Engineer: The target is a NarL/FixJ family DNA-binding response regulator from Actinomycetes: MPDECVPIELGLVDDHSMYRDGAALWLENQPGRRIRVVAAVRSVADLLVGGRLPAVVLLDPSADPVQAVSRLVAAGVGVIVHSTDETPHVVRAALAAGARGYVSKRAPLSDLVDAVVSVAGGGHYLTRLLAQGALLSVPLRRPVLSDREVEVLRGVAEGRTRLAVARSLGLSEGTVKTYLERIRCKYRAAGRAAGSTVELYQRALEDGLIATTRVA

The starting design is a 66-residue minibinder: SEEDEKELRVLIFLFAQVYGGPVLPSEEFEEMLAEMLELLRSGMPLDDLIDVMEEKAKERRRRRRR

The predicted pose of the binder on its target:
């Protein structure tokens, strides 16, 4: 078993100096003093020229998270991305590049201690919310809706009653209800909530199925 | 293939975190990975493995809650 008194050597790579230096101070002053910040630099290049590398790096990747993460992973460093970008495909791309953690800068700083400890031990860190978002961006998790299902979904998501949608599509209200049940089943099978009108609206926006009328 | 194995690692991580998270210890990840790699190498397509991965992650959550 590792000596629990030896602090984890952490590097911070972040071009925002006030945030970086404040986070470093905060992390070093947590109970138990489990973390020692041994580098706080603006870029991956600056970290890599500095000699001995820390076991774990907290990285704000700036413009290219995939390249930044890949370089640190290739150097044998455990990488936690710490970013304001919560975009699902960005999270997934960072993980595919080898990041073992992803923590939003909008999350409490207390999440960082758990992330650093886990990654230093060879583990991973990702909140359920970010993991759910990243999974839903995988093409195999999107439901395949028929043309009619898309028309029904749009009408309900835009706030129209089932009767109004039925009239506009030349369908009975019972038929619209059946389409809605099928839509909900398909989203539920993909692990995505779709029981309320708000949820249907959110799903339609996420999947690009609502026509924001880019042409009309 | 190597690209399939890389994608498998990401999917295992994501499913484990959806049903477990936020901390995933190294031993737990490696156990899940070993199980899924064996299936992949035996010829199971990645698409079929997705359902297996989800069910395994749910099973691990149920064990933890006991």
């Amino acid at each position: 078993m590792p000596d629990e008194c030896v602090p984890i050597e952490l590097g911070l790579v972040d071009d925002h100096s006030m945030y970086r230096d404040g986070a470093a101070l905060w992390l070093e002053n947590q109970p138990g003093r489990r973390i020692r910040v041994v580098a706080a630099v603006r870029s991956v290049a600056d970290l890599l020229v500095g000699g001995r590398l820390p076991a774990v790096v907290l990285l704000d990747p700036s413009a290219d998270p995939v390249q930044a993460v890949s370089r640190l992973v290739a150097a044998g460093v455990g990488v936690i991305v710490h970013s304001t970008d919560e975009t699902p495909h960005v999270v997934r791309a960072a993980l595919a590049a080898g990041a073992r953690g992803y923590v939003s800068k909008r999350a409490p700083l207390s999440d960082l201690v758990d992330a650093v400890v886990s990654v230093a031990g060879g583990g991973h860190y990702l909140t359920r919310l970010l993991a759910q978002g990243a999974l839903l961006s995988v093409p195999l998790r999107r439901p395949v809706l028929s043309d009619r299902e898309v028309e029904v979904l749009r009408g309900v998501a835009e706030g129209r009653t089932r009767l109004a949608v039925a009239r506009s599509l030349g369908l009975s209200e019972g038929t619209v209800k059946t389409y809605l049940e099928r839509i909900r089943c398909k989203y539920r099978a993909a692990g995505r909530a779709a029981g309320s009108t708000v949820e249907l609206y959110q799903r339609a926006l996420e999947d690009g199925l609502i026509a924001t009328t880019r042409v009309a | 293939s190597e690209e399939d194995e890389k994608e498998l690692r990401v999917l295992i991580f994501l499913f484990a975190q959806v049903y477990g998270g936020p901390v995933l210890p190294s031993e737990e990840f490696e156990e899940m990975l070993a199980e899924m790699l064996e299936l992949l190498r035996s010829g199971m397509p990645l698409d079929d493995l997705i359902d297996v991965m989800e069910e395994k992650a749910k099973e691990r959550r149920r064990r933890r809650r006991r």

Where do they meet?

Analyst: The binder's first helix lays V10, F13, L14 and V18 across a largely nonpolar target patch that includes L95, A96, L126, A131 and L135. In the following loop, binder P22 and L24 pair backbone to backbone with target L126 and H124. All structures and binding changes here are computed predictions, not observations.

Engineer: Is V10M+E54D predicted to be deleterious to binding?

Analyst: Yes, deleterious. Binder V10 rests against target L95 and A96, while E54, in the third helix, has no steady contact. The mutant cannot be placed reliably. Methionine may be too long there, but neither substitution is isolated.

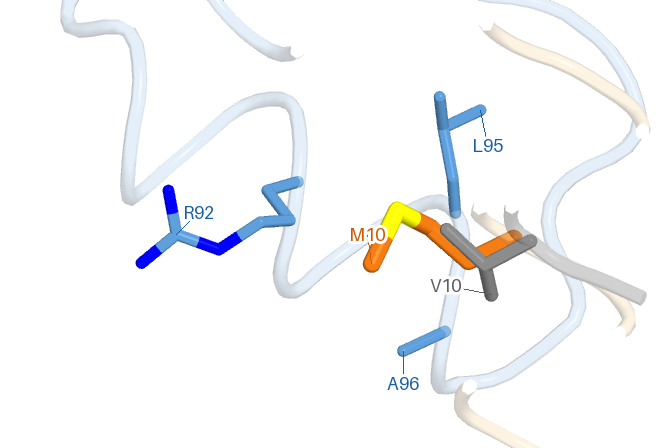
Binder V10M beside target R92, L95 and A96, with the old side chain gray, the new one orange and the target blue. Only one of the repeated predictions is pictured each time, with dashes for its possible hydrogen bonds; a bond that most other predictions lack is treated as absent in the text.

Engineer: Can you tell me whether V10K+F15N improves or worsens predicted binding?

Analyst: It worsens it greatly, leaving no dependable pose. Binder V10 covers target L95 and A96, and F15 covers target L135. Charged and polar replacements probably suit those greasy surfaces poorly.

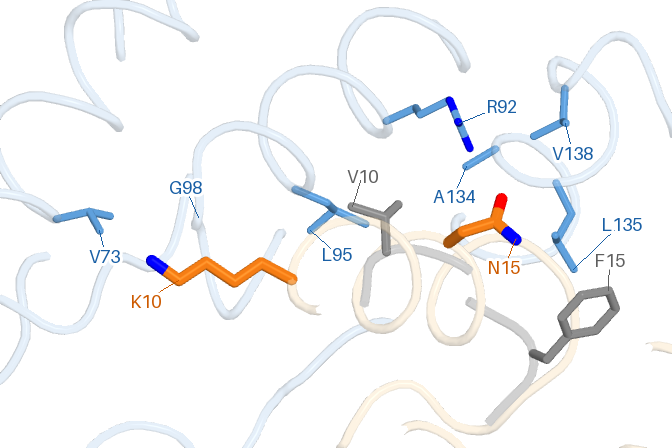
Binder V10K+F15N overlaid on the earlier pose, near target R92, L95, L135 and V138.

Engineer: True or false: L24I would be expected to outperform the current lead.

Analyst: False, it would fall far short. Binder L24 lies against target H124 as well as pairing with its backbone. Isoleucine branches nearer the main chain and might disturb the loop in this design, but the mutant's placement is too uncertain to tell.

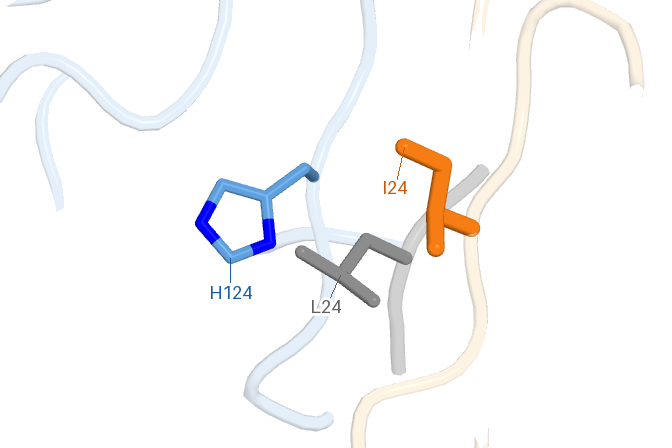
Binder L24I beside target H124.

Engineer: Is S26L+E54T likely to strengthen binding?

Analyst: No, predicted binding is much weaker, with no clear docking. Binder S26, in the second helix, sits against target G122, where leucine may lack room. The substitution at binder E54 could also contribute.

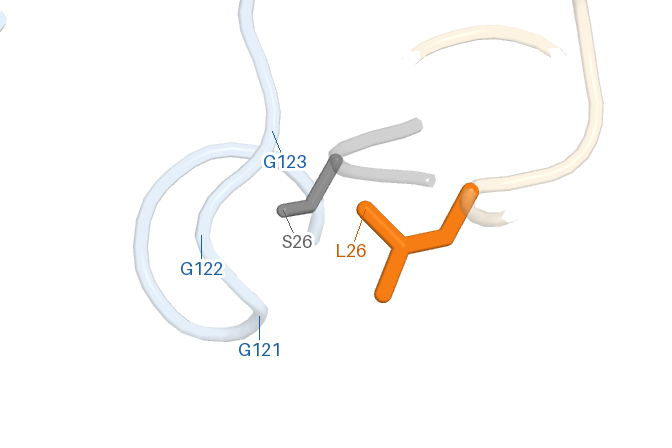
Binder S26L overlaid on the earlier pose, near target G121, G122 and G123.

Engineer: Is L14W+Q17L deleterious in the predictions?

Analyst: Yes, severely. Binder L14 nestles among target L95, A131, A134 and L135, and Q17 hydrogen-bonds to the backbone of target L126. The new contacts are unresolved. Tryptophan may overfill its space, and leucine may fit poorly at 17.

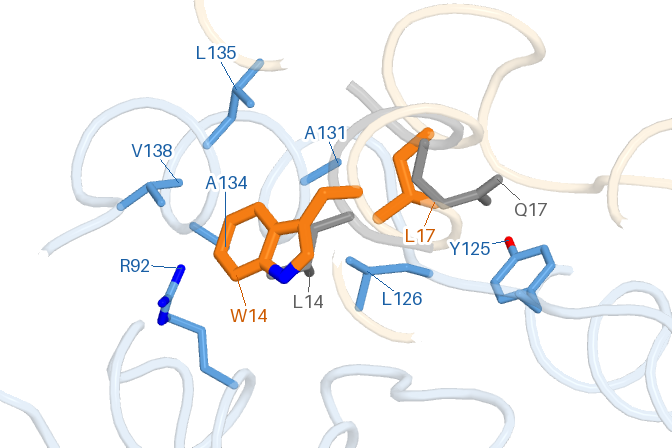
Binder L14W+Q17L near target L126, A131, A134 and L135.

Engineer: Does F13H+S26A improve or worsen modelled binding?

Analyst: Neither; it looks neutral, so the current lead stays. Binder H13 keeps phenylalanine's contacts with target L95, R100, H124 and L126 but loses Y125. Binder A26 still meets target G122, while P22 loses target T127. A smaller, more polar ring seems tolerable at 13.

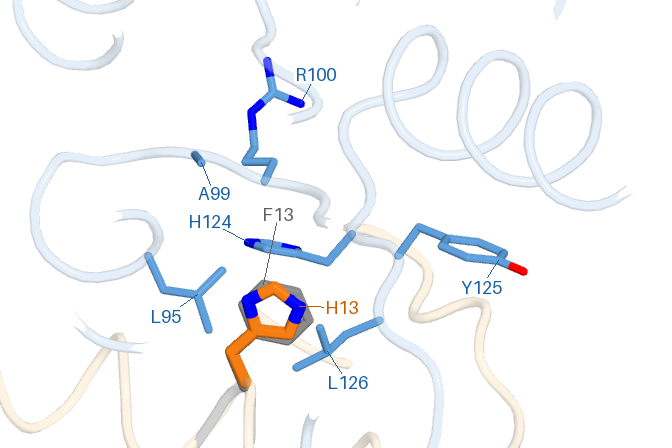
Binder F13H near target L95, R100, H124 and L126, with the old binder overlaid on the new pose.

Engineer: True or false: Q17M+G21V would beat the current lead in predicted binding.

Analyst: False, it would do far worse, and its position is uncertain. Binder Q17 contacts target L126, which loop residue G21 only grazes. Glycine permits backbone turns that valine resists, so the loop may be strained, though methionine could share the blame.

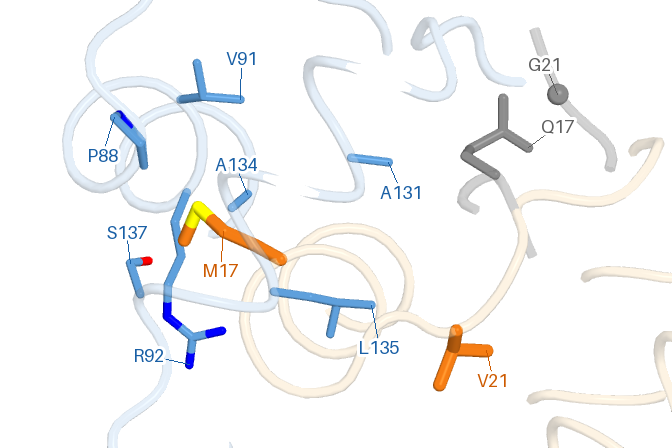
Binder Q17M+G21V overlaid on the earlier pose, with target R92, A131, A134 and L135.

Engineer: Is L14I+F29H likely to strengthen binding?

Analyst: No, it is predicted to weaken it sharply. Binder L14 occupies the nonpolar patch, and F29, in the second helix, leans on target H124. No trustworthy pose emerges. Altered branching at 14 or added polarity at 29 may spoil the fit.

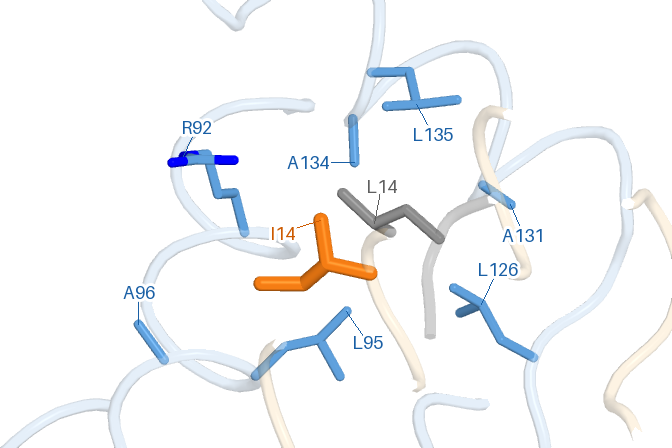
Binder L14I overlaid on the earlier pose, among target L95, A131, A134 and L135.

Engineer: Is L11E+G20D expected to harm binding?

Analyst: Yes, badly, and the mutant has no settled placement. Binder L11 touches target V138, while G20 ends the first helix without steady contact. Charge beside that valine, or lost flexibility before the loop, could be responsible.

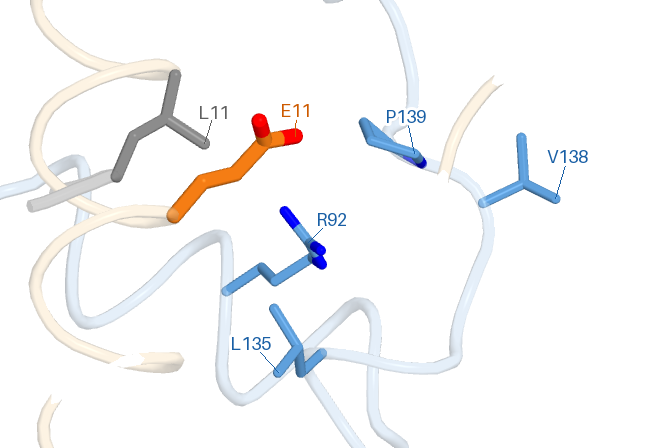
Binder L11E near target R92, L135, V138 and P139.

Engineer: Can you tell me whether L14K improves or worsens computed binding?

Analyst: It worsens it greatly. This lone substitution replaces the leucine facing target L95, A131, A134 and L135. No reliable new contacts appear, and the likely cost is burying a charge among nonpolar side chains.

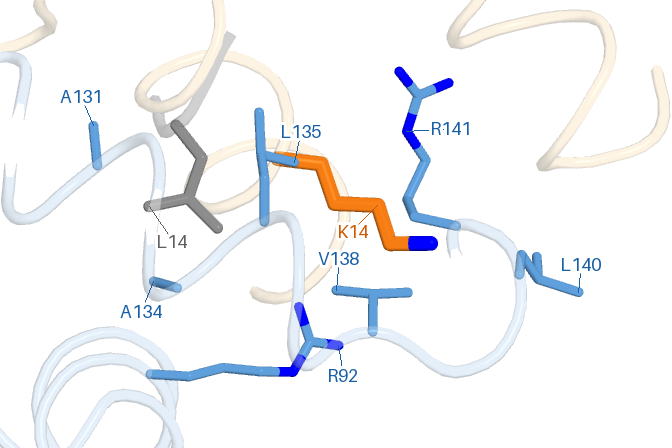
Binder L14K overlaid on the earlier pose, near target R92, A131, A134 and L135.

Engineer: True or false: Q17A would outperform the current lead.

Analyst: True, it is predicted to bind better and becomes the current lead. Binder A17 still touches target L126 but gives up the hydrogen bond to its backbone, and P22 loses target T127. Those losses don't explain the gain. Perhaps alanine fits more easily or steadies the helix.

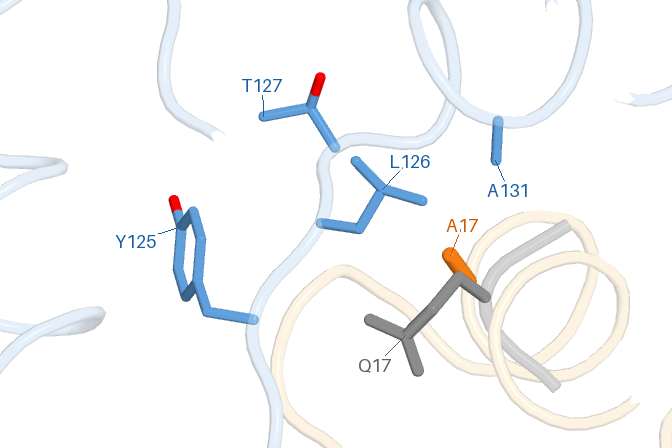
Binder Q17A near target Y125, L126, T127 and A131.

Engineer: Is adding F13Y+P22M likely to strengthen binding?

Analyst: No, expect much weaker binding, with no well-defined pose. Binder F13 sits between target L95, R100 and the H124 to L126 stretch, and P22 rests on target Y125. The added hydroxyl may fit poorly, or losing proline may loosen the loop.

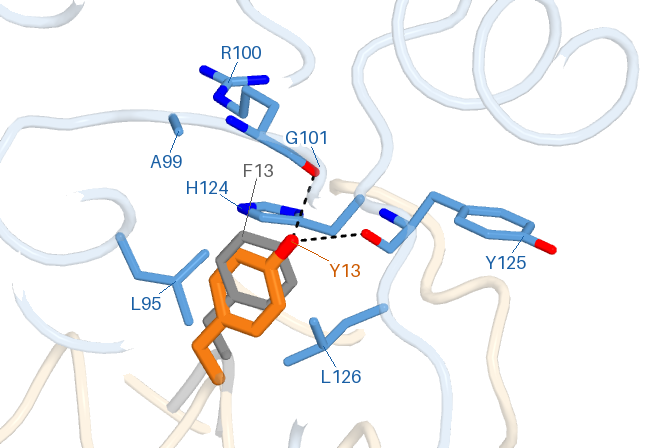
Binder F13Y among target L95, R100, H124, Y125 and L126.

Engineer: Is F13W+G21W predicted to be deleterious?

Analyst: Yes, strongly. Binder F13 is already closely surrounded, and G21 just brushes target L126. Tryptophan could crowd either spot, but the mutant's arrangement is too doubtful to say which.

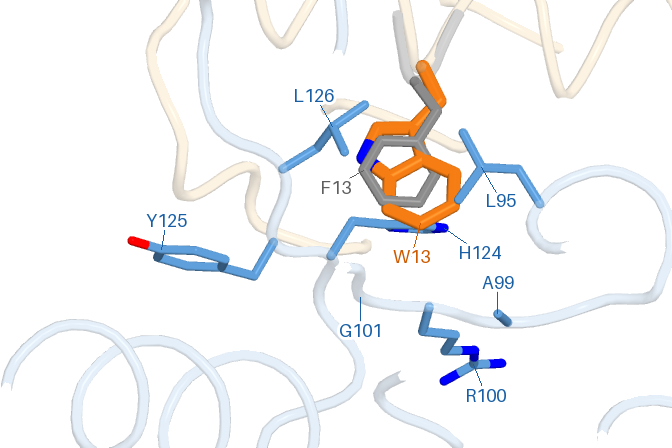
Binder F13W among target L95, R100, H124, Y125 and L126.

Engineer: Does F13H+S26G improve or worsen predicted binding?

Analyst: It improves it, and both substitutions join Q17A in the current lead. Binder H13 retains target H124 and L126 but loses L95, R100 and Y125. Binder S26, which in the preceding lead hydrogen-bonds to the backbone of target G122, gives way to a glycine that only skims G122 and G123. Thinner contacts don't account for the improvement. The neutral F13H+S26A mutant differs at both 17 and 26, so glycine cannot take sole credit.

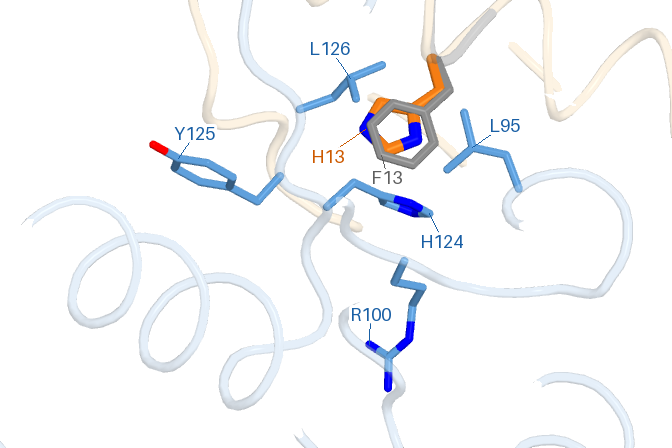
Binder F13H near target L95, R100, H124 and L126, with the old binder overlaid on the new pose.

Engineer: True or false: V18Y+L24I would outperform the current lead in modelled binding.

Analyst: True, and both are carried forward. Binder V18 touches target A131, Q132 and L135; Y18 trades A131 for R128, to which its backbone also hydrogen-bonds. Binder I24 keeps the backbone pairing with target H124 and adds packing there. The pose shifts, with binder H13 regaining target L95 and R100, and L14 leaving target A131. Since L24I alone fares so poorly in the starting design, its effect apparently depends on the surrounding sequence.

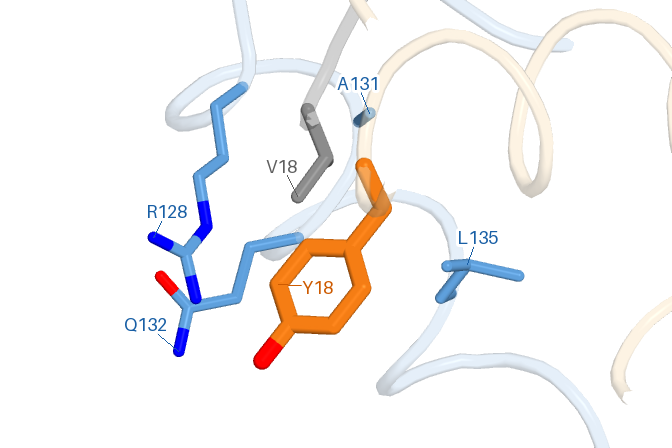
Binder V18Y near target R128, A131, Q132 and L135.

Engineer: Is H13Y+Y18L likely to strengthen binding?

Analyst: No, it is predicted to weaken it. Binder Y13 hydrogen-bonds to target H124 and keeps L95, but loses R100 and L126. Binder L18 retains tyrosine's packing partners without the hydrogen bond to target R128, and P22 regains target T127. The losses at either position may outweigh the gains.

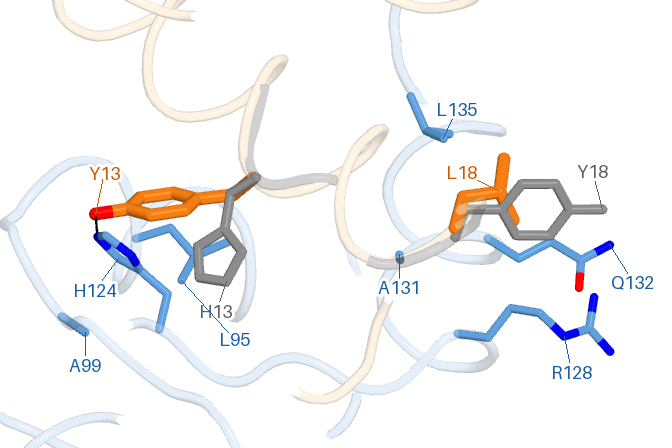
Binder H13Y+Y18L near target L95, H124, R128 and Q132, with the old binder overlaid on the new pose.

Engineer: Is V10A+L11Q deleterious to predicted binding?

Analyst: No, it is neutral and is not kept. Binder A10 still meets target L95 and A96, while Q11 exchanges packing on target V138 for a hydrogen bond to R92. Binder K6 gains target A96, and L14 swaps target R92 for L95 and A131. These changes may offset one another.

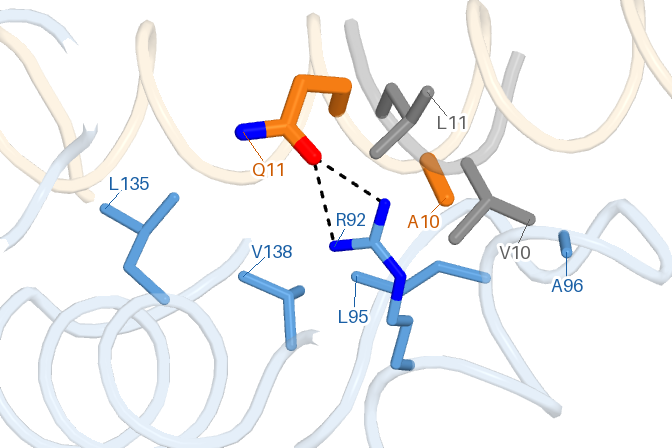
Binder V10A+L11Q near target R92, L95, A96 and V138.

Engineer: Which design is best overall?

Analyst: F13H+Q17A+V18Y+L24I+S26G, which has a confidently modelled interface and is predicted to bind far better than the start: SEEDEKELRVLIHLFAAYYGGPVIPGEEFEEMLAEMLELLRSGMPLDDLIDVMEEKAKERRRRRRR

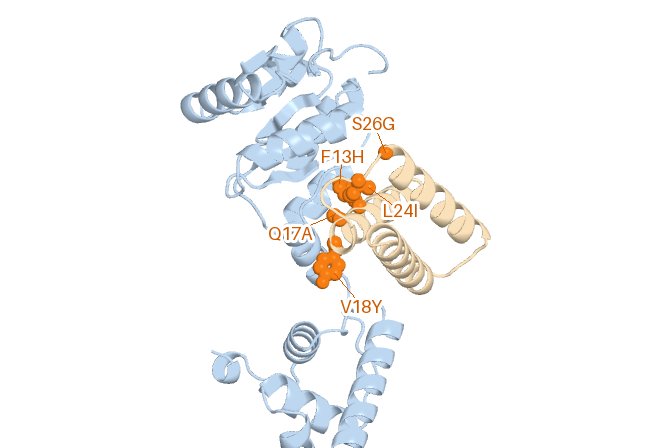
The final complex, with the target pale blue, the binder pale orange and side chains that differ from the start as orange spheres.

Engineer: What does this target want from a binder?

Analyst: The predictions favor a mostly nonpolar helix face over target L95, A96 and L135, followed by a loop pairing with the backbone of target H124 and L126.

On the binder's helix, they favor a small nonpolar residue at 10, a modest ring at 13, leucine at 14, a retained phenylalanine at 15, and alanine at 17, the only gain isolated to one substitution. Position 11 accepts glutamine alongside A10. Tyrosine at 18, reaching target R128, is favored together with I24, as H13 is with G26. Binder P22, V23 and F29 continue to cover target Y125 and H124.

They argue most directly against lysine at binder position 14. Less certainly, because the substitutions come in pairs, they disfavor charge at 10 or 11, larger side chains at 10, 13, 14 or 26, and replacing the glycines and proline at 20 to 22.